The target is an extradiol ring-cleavage dioxygenase class III enzyme subunit B domain-containing protein from Bacteria; enzymes of this family open aromatic rings.

Target sequence: MDNILITAIYPHPPIIIPEVGKSETGKVEQTIVNLQNLSKKIVGTNPETVVIVTPHSYFNPHFFNAYIDKNLVGSFANFGAPTAVINFENDVEFVETLDMQSKEFFKGLNKIPPETSLDHGSAVPLYYLDKAGYKGKIVVINYSAFTPEEHAYFGQIIRRTAHTLNRKIAFIASADLSHKLTPTAPGGYDFEAHFFDEIVANNISKGDYAGIMDIHHELREKAGECGFNSIMVAIGVVDKKPLHNEVLSYEAPFGVGYLVATL

The site addressed here combines a helical stretch (H194, D197, E198, I199, A201, N202, N203, S205, K206), two strand residues (V247, Y250) and nearby loops (L181, T182, P183, Y189, F191, A252, G255). It is mixed in character: acidic at D197 and E198, basic at K206, polar around N202, and greasy or aromatic at L181, F191, V247 and Y250. The structures and the binding effects reported here were all computed from models; none was measured in a laboratory.

The binder is a nanobody, numbered sequentially along the chain shown.

Starting binder sequence: QVQLVESGGGLVQPGGRLRLSCAASGFKGLVFIMQWYRQSPGTERELVAAINLAAGYGDYGDSVKGRFTISRDNAKTTVYLEMNSLKPEDTATYYCSATQLGTRYWGRGTQVTVSS

A model of the two together, with the target as the first chain:
């Protein structure tokens, strides 16, 4: 039996939280519907732990960074939605085992300072899991400045950790794509930014993960993306095998690429 | 099989208007950018306009800015080129184009003639 139940890509703009986005959620309806459905599917596989890799928490360029508290708490108060609160138990045993299995190549995990709130990159996916009824544990990790191949190797270590513990997990790469698709986008406009999103989405569809891993750094800079390293970890979690690859939706009404997919 | 089918070309007087359509079908995966090109005999194909289908943002060649508008339908399978204030210099065969993972696809073209 494989310990990896589902591996998914979730976008993480706070605007897709209904309490935050309000009337603007109509512009991202496919994203919301697919995240609701995918989150119900994940919960239906009965994972013991959901592991999330995010770009927007504590960052150290020399280490992957992990939350260590027994309970992880976040809210959308900073986005005008104080009643949207999430609280999950941390899978501390998973974090400790992952740290130990990461010592040889990555010198272990860096510990995010205690009592650090969950970032929006992790909180948005967790909001959807919570609404779908998820009651299990979580692990939240911030990616680093390692190479794409080293991020994929870390994903293989996550896979190994799940097998060592006989822990049934789901994995979420928290990932927004290009931030430069229109002149009003947060990063401004770059005519070539769409190529990043196209390569990611269409190579997931055809099962060509090497094509994603080979994206040049220059194109990533033109895209102003945040999600590439999260996706590299996810490719490693599935051992680079496209057995369940599917693009569920892609939307970009605010000039940022929002992809919902499985690997 | 991939198809791009143009329509709406014809003969029009200077200062006139036309609306071109391009229906896309048969693509596997997502199409991100669709484009209009044009070509007069003895010249290279010239980019006229491009649209990002997901964002709805159009960009234009300098010779048509302010006169032409690119748009798409809600299903994002048809793109349009609204051509206003037409000039004899706009006479060309107009081609719909799309790229997907490095492969460029072309329609057969539709002729636009602005009075001799």
């Amino acid at each position: 039996m494989d310990n990896i139940l589902i591996t998914a890509i979730y976008p993480h703009p706070p605007i897709i939280i209904p309490e935050v986005g309000k009337s603007e959620t109509g512009k991202v309806e496919q994203t919301i519907v697919n995240l609701q459905n995918l989150s119900k599917k994940i919960v239906g596989t009965n994972p013991e732990t959901v592991v999330i890799v995010t770009p927007h928490s504590y960052f150290n360029p020399h280490f992957f960074n992990a939350y260590i508290d027994k309970n992880l708490v976040g809210s959308f108060a900073n986005f005008g939605a104080p009643t949207a609160v999430i609280n999950f138990e941390n899978d501390v045993e998973f974090v400790e085992t992952l740290d130990m299995q990461s010592k040889e190549f990555f010198k272990g995990l860096n510990k995010i300072p205690p009592e650090t709130s969950l970032d929006h990159g992790s909180a948005v996916p967790l909001y959807y899991l919570d609404k779908a009824g998820y009651k299990g544990k979580i692990v939240v990790i911030n990616y680093s400045a390692f190479t794409p191949e080293e991020h994929a190797y870390f994903g293989q270590i996550i896979r190994r950790t799940a097998h060592t513990l006989n822990r049934k997990i789901a994995f979420i790469a928290s990932a927004d794509l290009s931030h430069k698709l229109t002149p009003t986008a947060p990063g401004g406009y770059d005519f070539e930014a769409h190529f990043f999103d196209e390569i990611v989405a269409n190579n997931i569809s055809k099962g060509d993960y090497a094509g994603i891993m080979d994206i040049h750094h220059e194109l990533r800079e033109k895209a102003g993306e945040c999600g590439f390293n999260s996706i590299m970890v996810a490719i490693g979690v599935v051992d680079k095998k496209p057995l369940h690859n599917e693009v569920l939706s892609y939307e970009a009404p605010f000039g940022v690429g929002y992809l919902v997919a499985t690997l | 099989q991939v198809q791009l089918v143009e329509s709406g070309g014809g003969l029009v007087q200077p200062g006139g208007r036309l609306r071109l359509s391009c229906a896309a079908s048969g693509f596997k995966g997502l199409v991100f950018i669709m484009q209009w090109y044009r070509q007069s005999p003895g010249t290279e194909r010239e980019l006229v306009a491009a649209i990002n289908l997901a964002a709805g943002y159009g960009d234009y060649g300098d010779s048509v800015k302010g006169r032409f508008t690119i748009s798409r339908d809600n299903a994002k399978t048809t793109v349009y080129l609204e051509m206003n204030s037409l000039k004899p210099e706009d006479t060309a065969t107009y081609y719909c184009s799309a790229t997907q993972l490095g492969t460029r696809y072309w329609g057969r073209g539709t002729q636009v003639t602005v009075s001799s």

In the starting model, CDR1 placed L30 against the target's Y250, with a backbone hydrogen bond to N202, F32 against D197, E198 and Y250, and I33 against H194. From CDR2, A54 met Y250 and Y57 met P183 and Y189. In CDR3, L101 made a backbone hydrogen bond to E198 and lay against E198, I199, N202 and K206. Each design below was built on the current lead, which at first was this starting binder.

The first design carried two CDR1 swaps, G29R and F32R. It ranked far lower than the current lead, which was kept. G29 had only grazed the target's N202, whereas F32 had covered D197, E198 and Y250; with both arginines, the model found no dependable placement. Positive charge might have been expected to suit the two acids, so the loss of the aromatic F32 surface is a possible reason, though the pair was not separated.

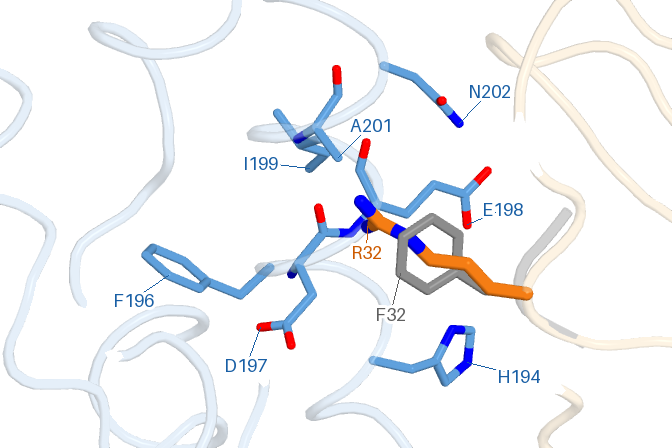
F32R, laid onto the earlier design's pose, near target residues D197, E198 and N202; the old side chain is gray, the new one orange and the target's residues blue. In every panel, a dashed line is a polar contact in that particular model; the description keeps to bonds found in a majority of the models.

The next design paired F32L in CDR1 with A55E in CDR2. By the model, it was much less likely to bind, and the lead stood. Leucine is greasy but lacks the ring that F32 had set against D197, E198 and Y250. A55 had lightly touched the target's L181, T182 and A252, where a charged glutamate probably fits poorly. No reliable pose emerged, so the two effects cannot be told apart.

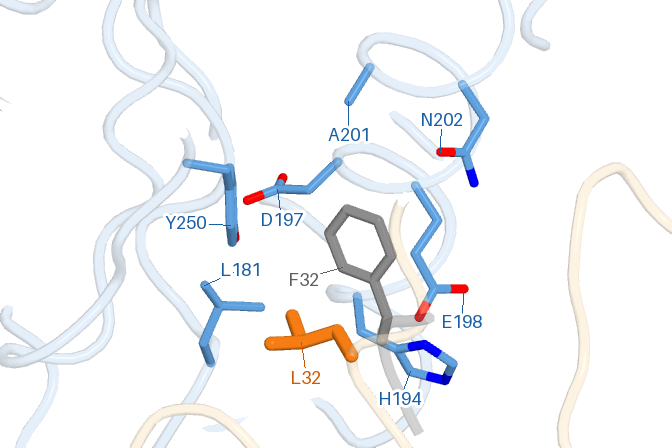
F32L near target residues D197, E198 and Y250.

I33N, A55M and Q100I were then combined, one swap in each CDR. The design was predicted to diminish binding greatly, and the lead did not change. I33 had rested against the target's H194, A55 had skimmed L181, T182 and A252, and Q100 had touched E198 and N202 lightly. The new pose was not trustworthy. Replacing greasy I33 with polar asparagine may have contributed, but the contacts cannot single it out.

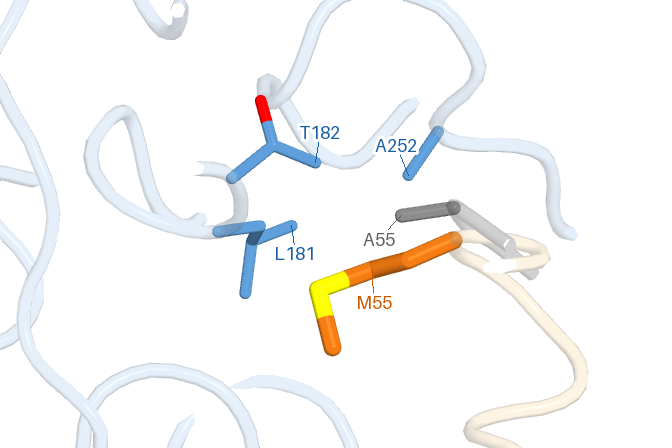
A55M near target residues L181, T182 and A252.

N52D in CDR2 and T99V in CDR3 came next. This design ranked lower, by a plain margin rather than a large one, and was set aside. Residue 52 kept its slight contact with the target's L181 and H194, and residue 99 kept its slight contact with E198. The listed contacts therefore do not explain the drop.

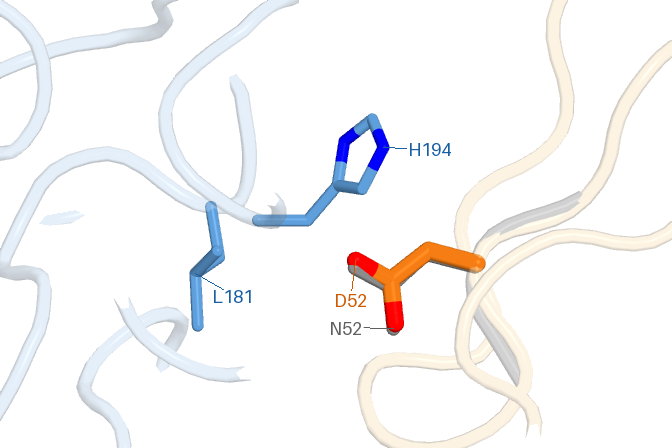
N52D near target residues L181 and H194.

Another design joined L30V and F32Y in CDR1 to L101K in CDR3. It was far less likely to bind, by the model, and the lead remained in place. All three original residues had been substantial contributors: L30 at the target's N202 and Y250, F32 at D197, E198 and Y250, and L101 along the helix from E198 to K206. The altered binder had no well-defined pose. One likely problem is K101, whose positive charge would sit near the target's K206, but the blame cannot be assigned to one swap.

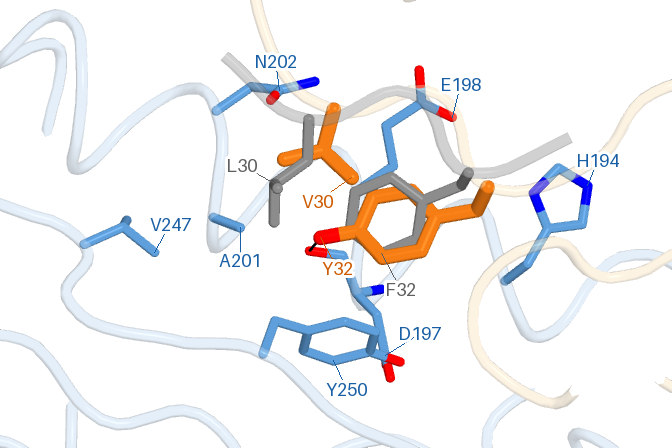
F32Y and L30V near target residues D197, E198, N202 and Y250.

N52W was tried with L101N. The design ranked far below the current lead and was not carried forward. W52 actually gained contacts, a hydrogen bond to the target's Y189 and packing against H194. N101 kept the backbone hydrogen bond to E198 but lost the side-chain packing on E198, I199, N202 and K206. Losing that greasy surface plausibly outweighed what the tryptophan added.

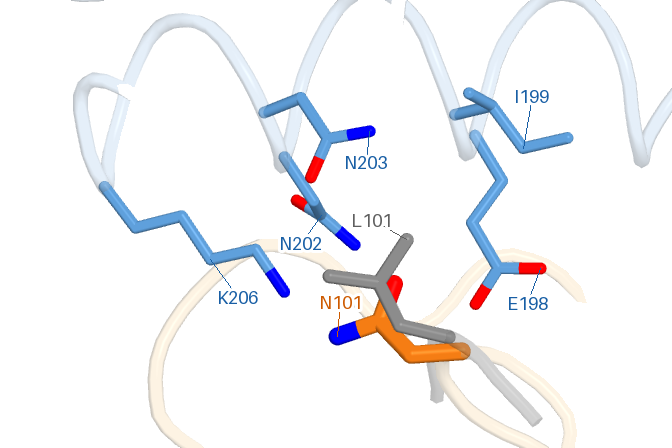
L101N near target residues E198, I199, N202 and K206.

N52R, A54G and L101V formed the following design, which was predicted to diminish binding severely; the lead held. R52 gained a hydrogen bond to the target's Y189 and contact with H194, while L53 reached Y250 and A55 reached A252. Against this, G54 no longer rested on Y250, and V101 kept only its backbone hydrogen bond to E198. Valine is shorter than leucine, which may explain the lost packing along the helix.

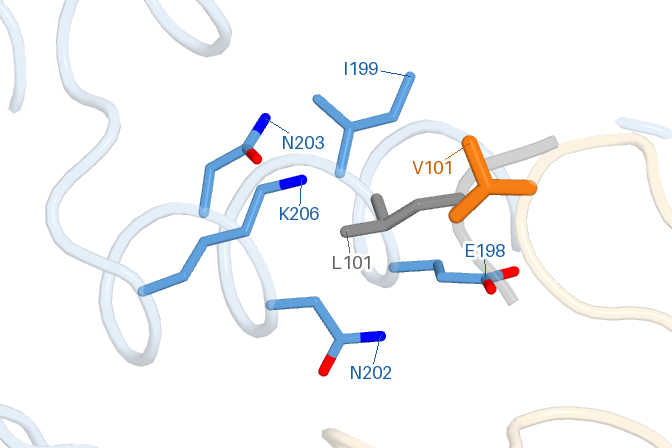
L101V near target residues E198, I199, N202 and K206.

A55D and Q100R were swapped in together. The result was much less likely to bind, by the model, so the lead was unchanged. A55 had brushed the target's L181, T182 and A252, and Q100 had brushed E198 and N202, but the new design had no settled pose. An arginine near E198 looks reasonable on charge, so the aspartate beside mostly uncharged residues is the more suspect swap, though this remains an inference.

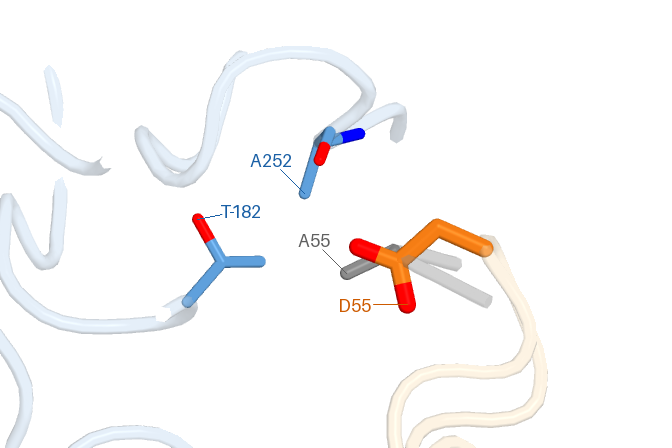
A55D near target residues T182 and A252.

I33L in CDR1 was combined with Y57G in CDR2. This design fell far down the ranking and was dropped. L33 still met the target's H194 and added F191. G57, however, lost steady contact altogether where Y57 had covered P183 and Y189. Glycine has no side chain to replace that aromatic surface, which probably accounts for much of the loss.

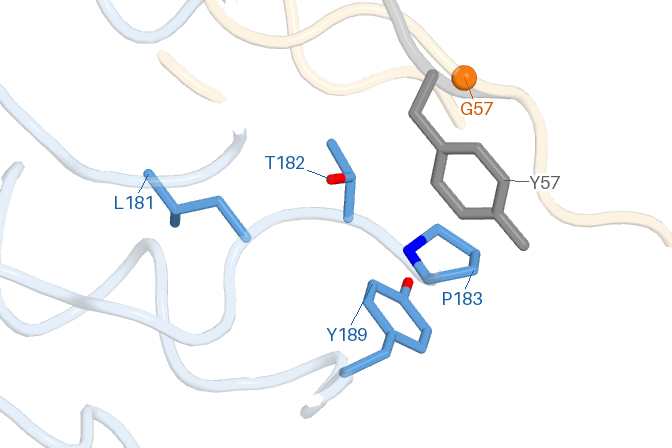
Y57G near target residues P183 and Y189.

Two neighbouring CDR2 swaps followed, A54S and A55P. Together they were predicted to diminish binding, plainly but not drastically, and the lead stayed as it was. S54 still lay against the target's Y250, and P55 made firmer contact with T182 and A252 than A55 had. The contacts thus improved slightly while the ranking fell, and they offer no explanation.

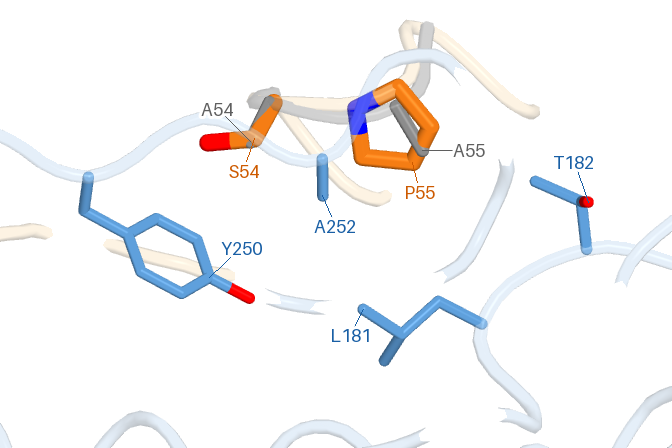
A54S and A55P near target residues T182, Y250 and A252.

G29W and L30F in CDR1 were joined by A55T in CDR2. This design ranked higher and became the current lead. W29 covered the target's N202, S205 and K206, where G29 had only grazed N202, and T55 settled against T182 and A252. F30 kept the backbone hydrogen bond to N202 but gave up L30's packing on Y250. Elsewhere, D59 gained a hydrogen bond to Y189, and L101 touched N203. The large new surface of W29 is a likely contributor, but the three swaps were not tested apart.

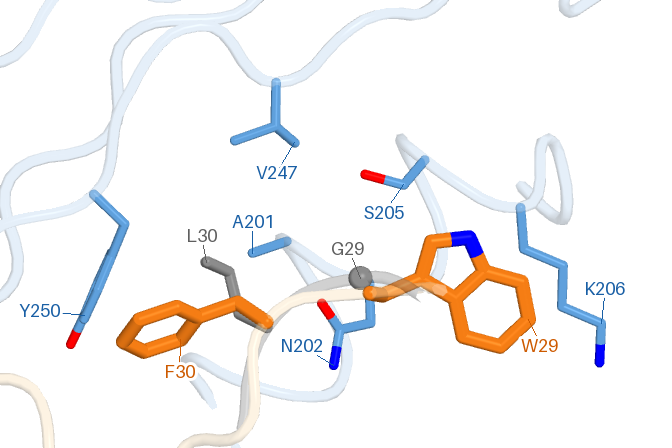
L30F and G29W near target residues N202, S205, K206 and Y250.

On this new lead, A54G and D59G in CDR2 were combined with T99S in CDR3. The design was predicted to weaken binding greatly and was not adopted. A54 had rested on the target's Y250, D59 had hydrogen-bonded to Y189, and T99 had only grazed E198. No firm pose resulted. Both glycines removed side chains that had been in use, a plausible cause that cannot be divided between them.

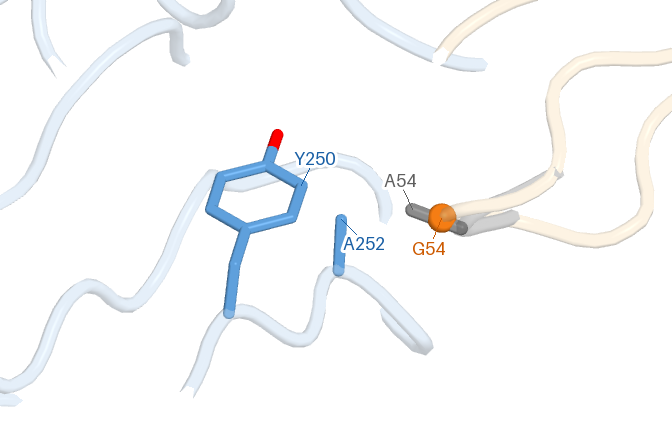
A54G near target residues Y250 and A252.

Y57K and D59T, both in CDR2, made up another design. It was far less likely to bind, by the model, and the lead was retained. K57 still lay against the target's P183 and Y189, but without an aromatic ring. T59 merely grazed Y189, losing the hydrogen bond that D59 had made. That lost bond is the clearest change and may explain part of the fall.

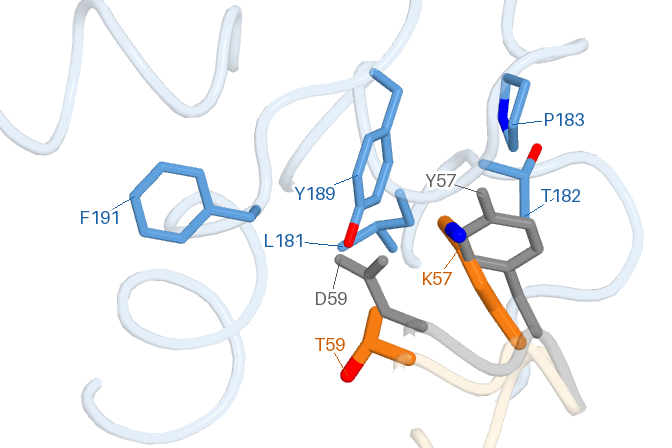
Y57K and D59T near target residues P183 and Y189.

F30M and I33V, both in CDR1, were then introduced. The design was predicted to boost binding and replaced the current lead. M30 kept the backbone hydrogen bond to the target's N202 and recovered the packing on Y250 that F30 had lacked. V33 held the same contact with H194 as I33. D59 also packed on Y189, while L101 let go of N203. The regained greasy contact at Y250 may have helped, though I33V could have contributed too.

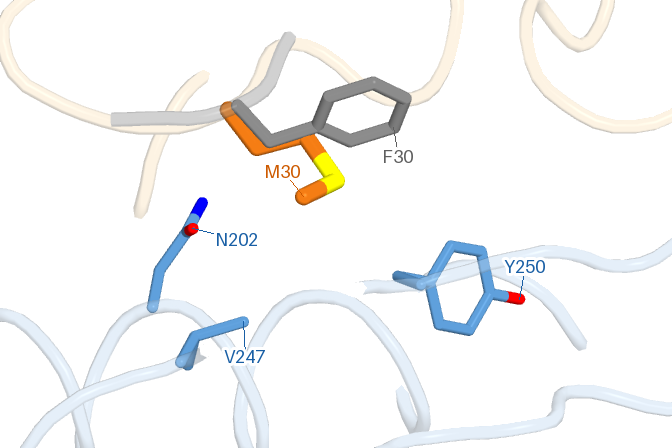
F30M near target residues N202, V247 and Y250.

W29G, V33I and T55S were applied to that lead. This design ranked far lower, and the lead was kept. G29 fell back to a light touch on the target's N202, losing S205 and K206, and S55 only skimmed T182 and A252. I33 still met H194, and L101 gained I199, but D59 lost both its hydrogen bond to Y189 and its packing there. Removing the broad tryptophan surface is a likely factor, in combination with the others.

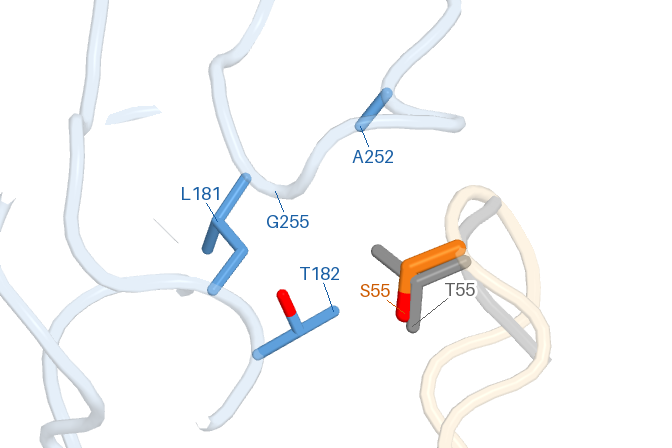
T55S near target residues L181, T182 and A252.

V33T was paired with L101I. The design ranked lower, by a plain margin, and the lead stood. T33 kept its contact with the target's H194. I101 still packed on N202 but lost the backbone hydrogen bond to E198 that L101 had made, and this loss is the most visible candidate for the decline.

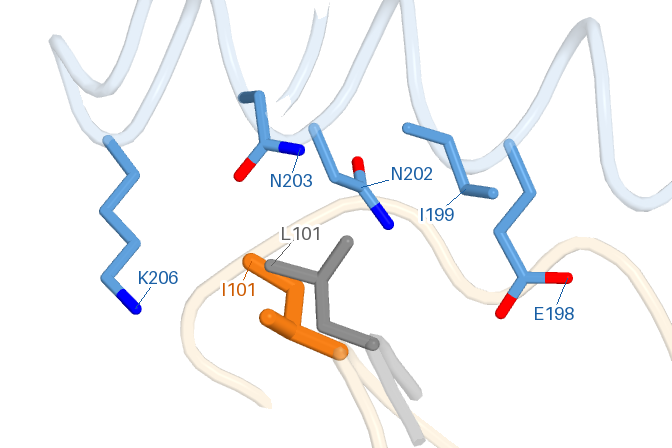
L101I near target residues E198, N202 and K206.

The overall best was therefore the design that introduced F30M/I33V on top of G29W/L30F/A55T. Relative to the starting binder it carries G29W/L30M/I33V/A55T, and it ranked far higher, with a confidently predicted interface.

Final binder sequence: QVQLVESGGGLVQPGGRLRLSCAASGFKWMVFVMQWYRQSPGTERELVAAINLATGYGDYGDSVKGRFTISRDNAKTTVYLEMNSLKPEDTATYYCSATQLGTRYWGRGTQVTVSS

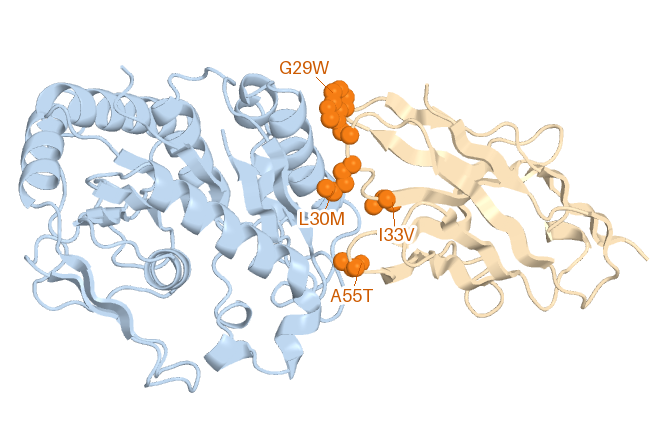
The whole final complex, with the target in pale blue, the binder in pale orange and the side chains that differ from the start shown as orange spheres.

Because every design changed at least two positions, these lessons are what the predictions favor, not isolated effects. Along the target's helix, they favor a broad aromatic at 29 (W29 over N202, S205 and K206) and leucine at 101, where K, N, V and I all appeared in lower-ranked designs. At 30, a flexible greasy side chain such as methionine can reach Y250 while the backbone holds N202. F32 is best left alone beside D197, E198 and Y250, since R, L and Y all came with large losses. Position 33 wants a compact greasy residue against H194, with valine in the best design.

In CDR2, the predictions favor small A54 against Y250, aromatic Y57 over P183 and Y189, and D59 for its hydrogen bond to Y189. Position 55 suits threonine against T182 and A252; acidic residues there accompanied large losses. Extra contacts alone are a poor guide: W52 and R52 both gained them in designs that ranked far lower. What to avoid, then, is charge at 55, glycine at 54, 57 or 59, and any trade of the L101 anchor for gains elsewhere.